Side-chain swaps in a nanobody against Cas2

The target is the CRISPR-associated endoribonuclease Cas2 from Chloroflexota: MRTLLIYDIVDDRIRGKVADLCLDYALKRLQYSAFIGDIPRTLSEELWLKISKLVLNQEHSIEMIPICAKDWADHRSSSGKPKPIPIVADDDDGWGERSDDDDQ

The starting nanobody, numbered sequentially along its chain, is: EVQLVESGGGVVQPGGSLRLSCVASRISSISDIMAWYRQTPGNQRDWLATIFSGDQTQYADSVKGRFTVSRDNAKNTVYLQMNSLRPEDTALYYCRDALNDYWGQGTLVTVSS

All structures here are computed rather than measured, so every effect on binding is a prediction.

The first step swaps Phe52Leu and Arg96Gln into the starting nanobody, our initial parent, and is predicted to weaken binding. In the parent, Phe52 of CDR2 rests against the target's Tyr25 and Leu43, while Arg96 of CDR3 lies along target Asp20 and Asp24, forming a salt bridge with Asp24. The variant cannot be placed with confidence, so its contacts are unknown. Losing the aromatic ring or the positive charge could each be responsible.

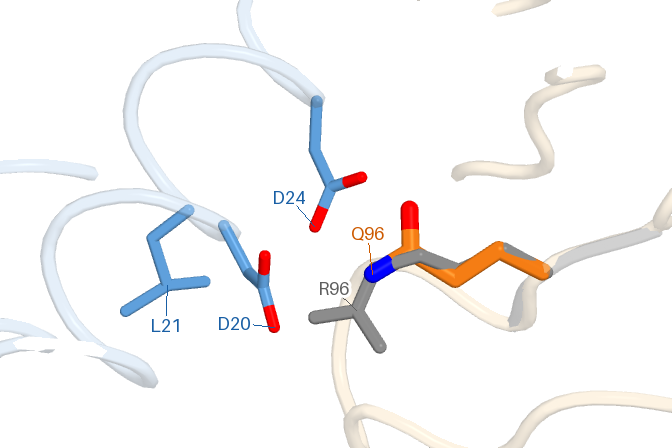
Arg96Gln is overlaid on the parent's pose near target Asp20 and Asp24, with the old side chain gray, the new one orange and target residues blue. Dashes in these pictures mark polar contacts in a single prediction; the discussion ignores those that don't recur across predictions.

Ile33His, Ala35Tyr and Thr50Asn together are disfavored by the calculation. The parent's CDR1 meets target Tyr25 through Ile33 and just grazes target Asp24 through Ala35. In CDR2, Thr50 sits against Asp24 and hydrogen-bonds to its backbone. No reliable pose emerges, but all three replacements are bulkier and may crowd this stretch of target helix.

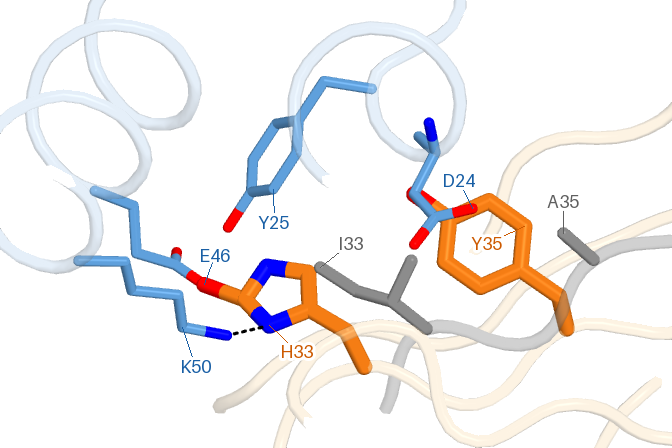
Ile33His and Ala35Tyr are shown with target Asp24 and Tyr25.

With Leu99Phe and Asp101Arg, both in CDR3, the predicted effect is negative. The parent's Leu99 only brushes target Lys50, and its Asp101 forms a salt bridge with target Lys17 while sitting close to the like-charged Asp20. Arginine might relieve that repulsion, but it would face a positive lysine instead. The variant's placement is too uncertain to show how the trade plays out.

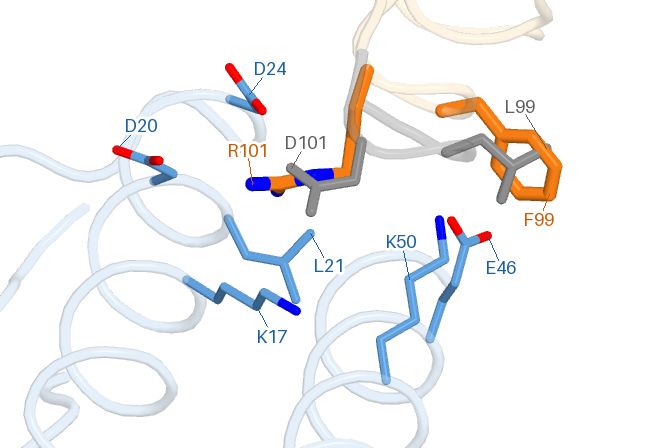
Asp101Arg and Leu99Phe appear with target Lys17, Asp20 and Lys50.

The combination of Phe52Leu, Arg96Leu and Leu99Ile is expected to hurt. There is no dependable model of the new contacts, but leucine at 96 cannot pair with target Asp24, and leucine at 52 offers target Tyr25 and Leu43 less surface than the ring does. Isoleucine keeps position 99 nonpolar.

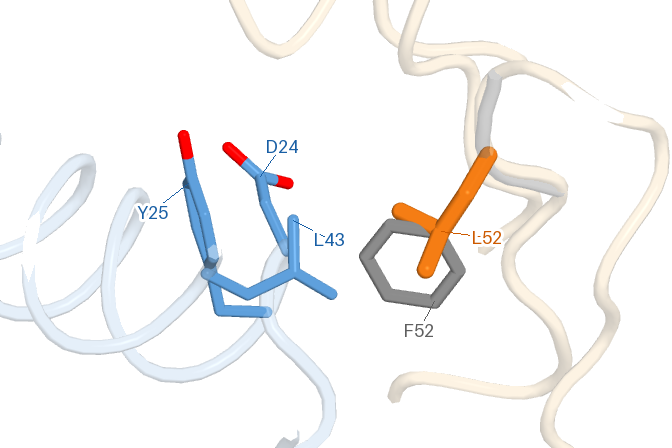
Phe52Leu is overlaid on the parent's pose beside target Tyr25 and Leu43.

Next come Ala98Val and Asp101Glu, and this variant is predicted to bind worse. Ala98 in CDR3 lies directly against target Asp24, where a branched side chain may not fit. Glutamate keeps the charge that pairs with target Lys17 but moves it farther out. With the pose unresolved, neither modest change can be singled out.

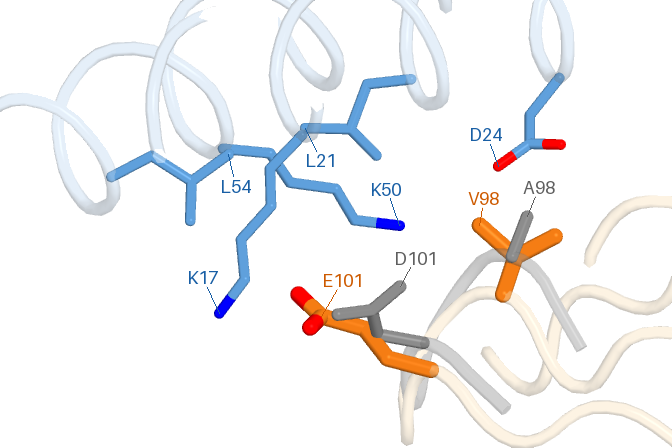
Ala98Val and Asp101Glu are drawn with target Lys17 and Asp24.

The calculation disfavors the step made of Thr50Gly, Arg96His and Leu99Tyr, and finds no convincing binding position for it. Glycine removes the threonine side chain from the backbone of target Asp24, and histidine is a shorter, mostly neutral partner for its carboxylate. Weakening both holds on one residue is a plausible cause, though the tyrosine near target Lys50 may contribute.

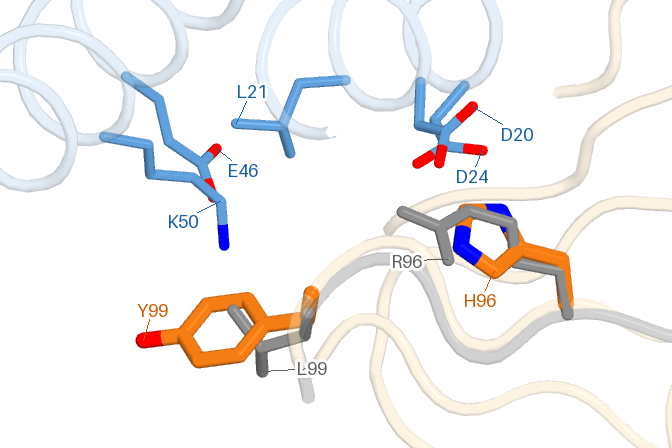
Arg96His and Leu99Tyr are overlaid on the parent's pose near target Asp20, Asp24 and Lys50.

Swapping in Thr50Leu, Ala98Gly and Asp101Thr is predicted to weaken binding. The new geometry is uncertain, but each swap removes something the parent appears to use: the hydroxyl by the backbone of target Asp24, the methyl against that same residue, and the charge opposite target Lys17.

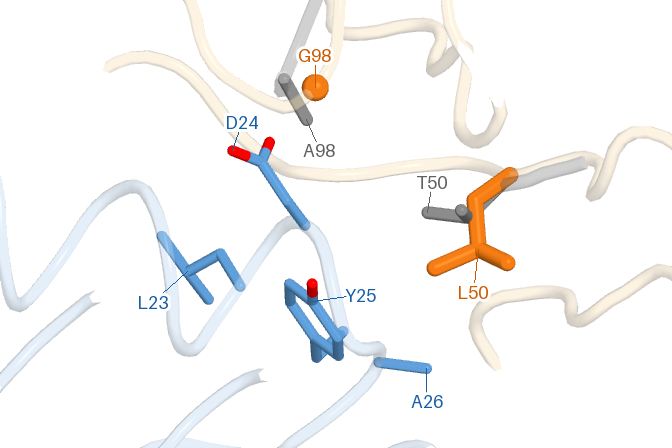
Thr50Leu and Ala98Gly are overlaid on the parent's pose around target Asp24 and Tyr25.

For Ala35Asn with Ala98Leu, the predicted effect is negative. Both of the parent's alanines face target Asp24, which is already surrounded by the binder's Tyr37, Thr50 and Arg96. I would infer that there is little spare room, although no trustworthy pose is available to confirm a clash.

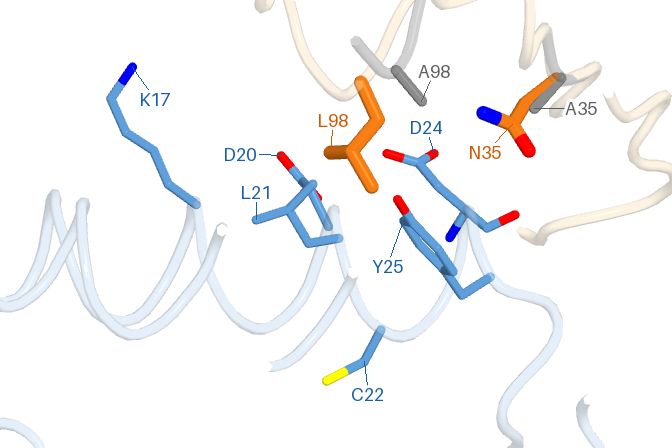
Ala98Leu and Ala35Asn are overlaid on the parent's pose near target Asp20, Leu21 and Asp24.

The pair Ile33Leu and Ala98Ile is expected to hurt. Leucine preserves the size and nonpolar character of the residue against target Tyr25, whereas isoleucine adds considerable bulk against target Asp24. That makes position 98 the likelier culprit, though the variant has no settled pose to inspect.

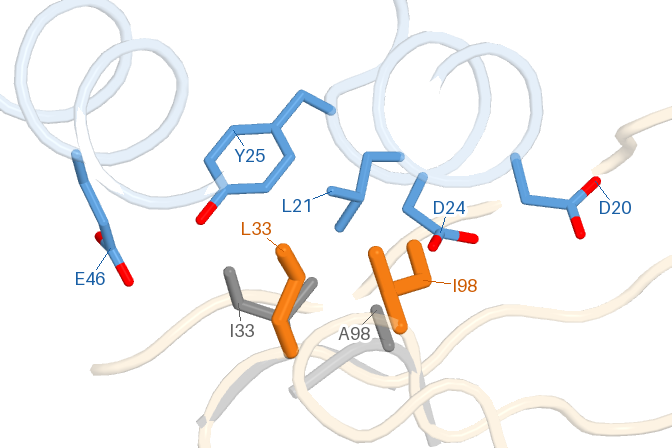
Ile33Leu and Ala98Ile are overlaid on the parent's pose by target Asp24 and Tyr25.

A variant carrying Phe52Pro and Arg96Asp is predicted to bind worse, and its position on Cas2 is left unclear. Proline takes the aromatic ring away from target Tyr25 and Leu43 and may distort CDR2. Aspartate puts a negative charge where arginine complements target Asp20 and Asp24.

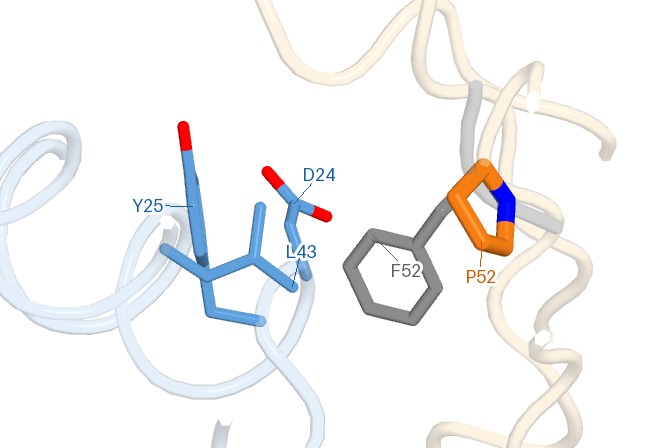
Phe52Pro is overlaid on the parent's pose next to target Tyr25 and Leu43.

Gln56Gly and Gln58Arg, both in CDR2, are disfavored by the calculation. In the parent, Gln56 skims target Pro40 and Gln58 leans on target Ala26, both loop residues. A charge may suit this nonpolar patch poorly, or glycine may loosen CDR2, but without a credible pose these are guesses. The starting nanobody remains the parent.

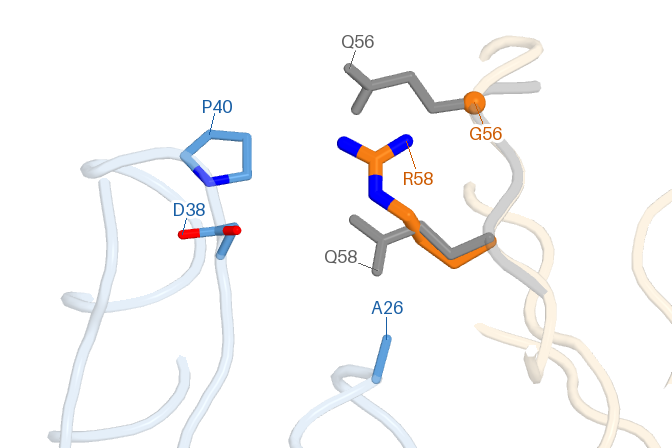
Gln58Arg and Gln56Gly are overlaid on the parent's pose near target Ala26, Asp38 and Pro40.

Gln58Met with Leu99Asp is predicted to strengthen binding greatly. Methionine keeps the contact with target Ala26 and extends to Ile39 on a neighboring strand, as suits a flexible, nonpolar side chain. Asp99 turns a glancing contact with target Lys50 into a salt bridge, and the binder's Asp101 now also settles against target Lys17. Both swaps match their surroundings better, so the gain cannot be assigned to either. This variant becomes the parent.

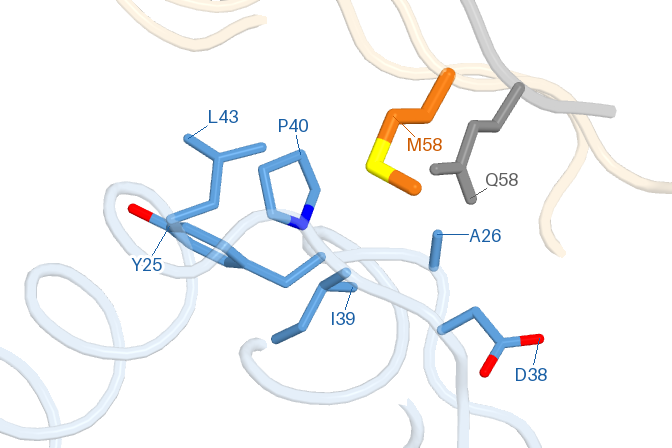
Gln58Met is shown with target Ala26, Ile39, Pro40 and Leu43.

On this new parent, Ile33Leu and Thr50Ser are favored by the calculation. Leu33 still rests on target Tyr25. Ser50 keeps the hydrogen bond to the backbone of target Asp24 but loses threonine's packing there, and framework Trp47 loses its hydrogen bond to the backbone of target Leu23. The contacts do not explain the gain. Leucine is evidently tolerated at 33, which adds to the suspicion on Ala98Ile earlier. Both swaps are carried forward.

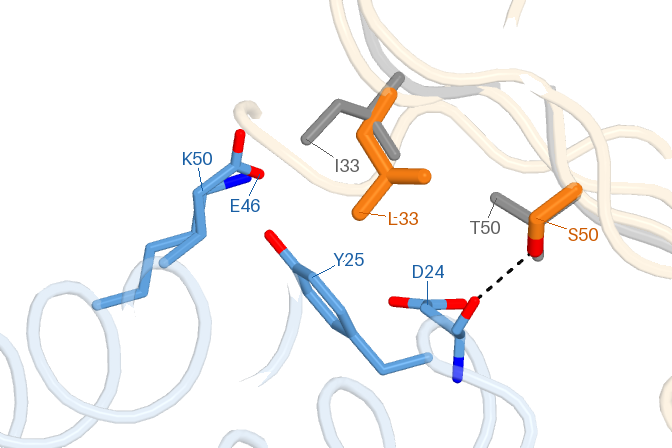
Ile33Leu and Thr50Ser appear beside target Asp24 and Tyr25.

Ser50Ile together with Ser53Gly is predicted to bind far worse, so the parent stands. Ser53 in CDR2 has only a marginal contact with target Glu46, whereas Ser50 supplies the hydrogen bond to the backbone of target Asp24. The variant has no reliable pose, but isoleucine adds bulk and lacks a hydroxyl, which seems the likelier problem. Extra flexibility from glycine could matter too.

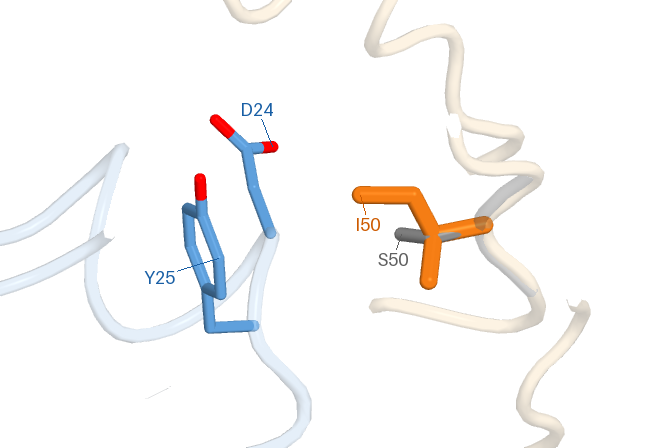
Ser50Ile is overlaid on the parent's pose beside target Asp24 and Tyr25.

For Leu33Pro, Ser50Thr and Asp99Glu, the predicted effect is positive. Proline maintains the contact with target Tyr25 and may stiffen CDR1. The returning threonine keeps the backbone hydrogen bond and regains its packing against target Asp24, while glutamate preserves the salt bridge with target Lys50. Since serine and threonine each appear in an improved design, their shared small size and hydroxyl probably matter more than the methyl. All three swaps pass into the new parent.

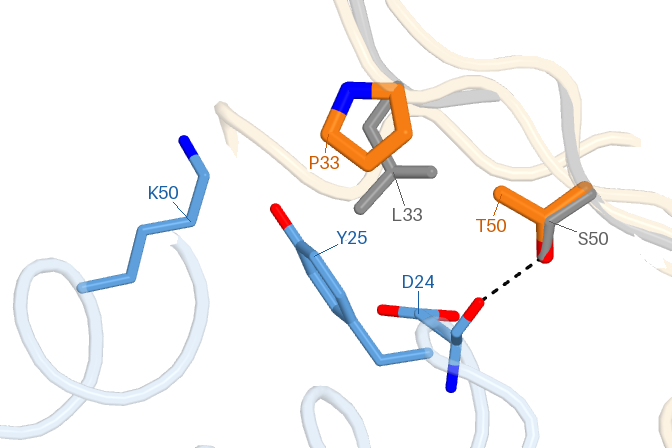
Leu33Pro and Ser50Thr are drawn with target Asp24, Tyr25 and Lys50.

The step pairing Phe52Leu with Arg96Asp is expected to hurt badly and is not kept. It shrinks the side chain against target Tyr25 and Leu43 and replaces the salt bridge to target Asp24 with a likely repulsion, leaving no well-defined pose. Every variant altering Phe52 also alters Arg96, so their separate contributions remain unknown.

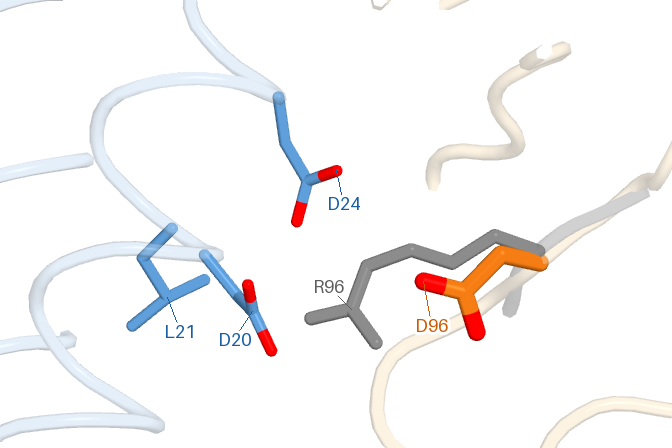
Arg96Asp is overlaid on the parent's pose near target Asp20 and Asp24.

The best design overall carries Ile33Pro, Gln58Met and Leu99Glu. It is predicted to bind far better than the start, with moderate confidence in the modeled interface. Its sequence is: EVQLVESGGGVVQPGGSLRLSCVASRISSISDPMAWYRQTPGNQRDWLATIFSGDQTMYADSVKGRFTVSRDNAKNTVYLQMNSLRPEDTALYYCRDAENDYWGQGTLVTVSS

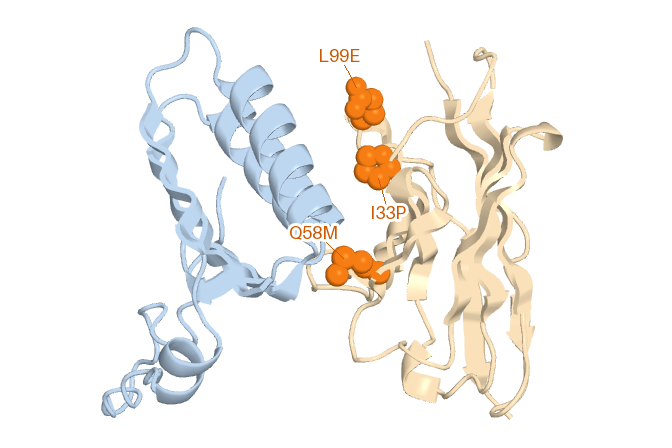
The whole final complex has the target in pale blue, the binder in pale orange and the side chains that differ from the start as orange spheres.

The predictions favor a binder built around the target's helical Asp24. Framework Tyr37 hydrogen-bonds to its side chain and backbone, a small hydroxyl residue at binder position 50 also engages the backbone, and Arg96 supplies the opposite charge. Alanines at binder positions 35 and 98 appear to fit the limited space nearby.

Around that center, the models favor nonpolar cover: Pro, Leu or Ile at binder position 33 against target Tyr25, Phe52 against target Tyr25 and Leu43, Trp47 against target Leu23 and Ala26, and Met58, which in the final model reaches target Ala26, Ile39, Pro40 and Leu43. The target's lysines are best met by acids, with Asp or Glu at binder position 99 for Lys50 and framework Asp61 for Lys28. The binder's Asp101 stays against target Lys17, although its salt bridge is absent from the final model and it remains close to the like-charged Asp20.

The predictions argue against enlarging binder positions 35 and 98, losing the hydroxyl at 50, replacing Phe52 and Arg96, or putting arginine at 58 or 101. Each of those warnings rests on swaps made in combination, so the pattern is firmer than the verdict on any single residue.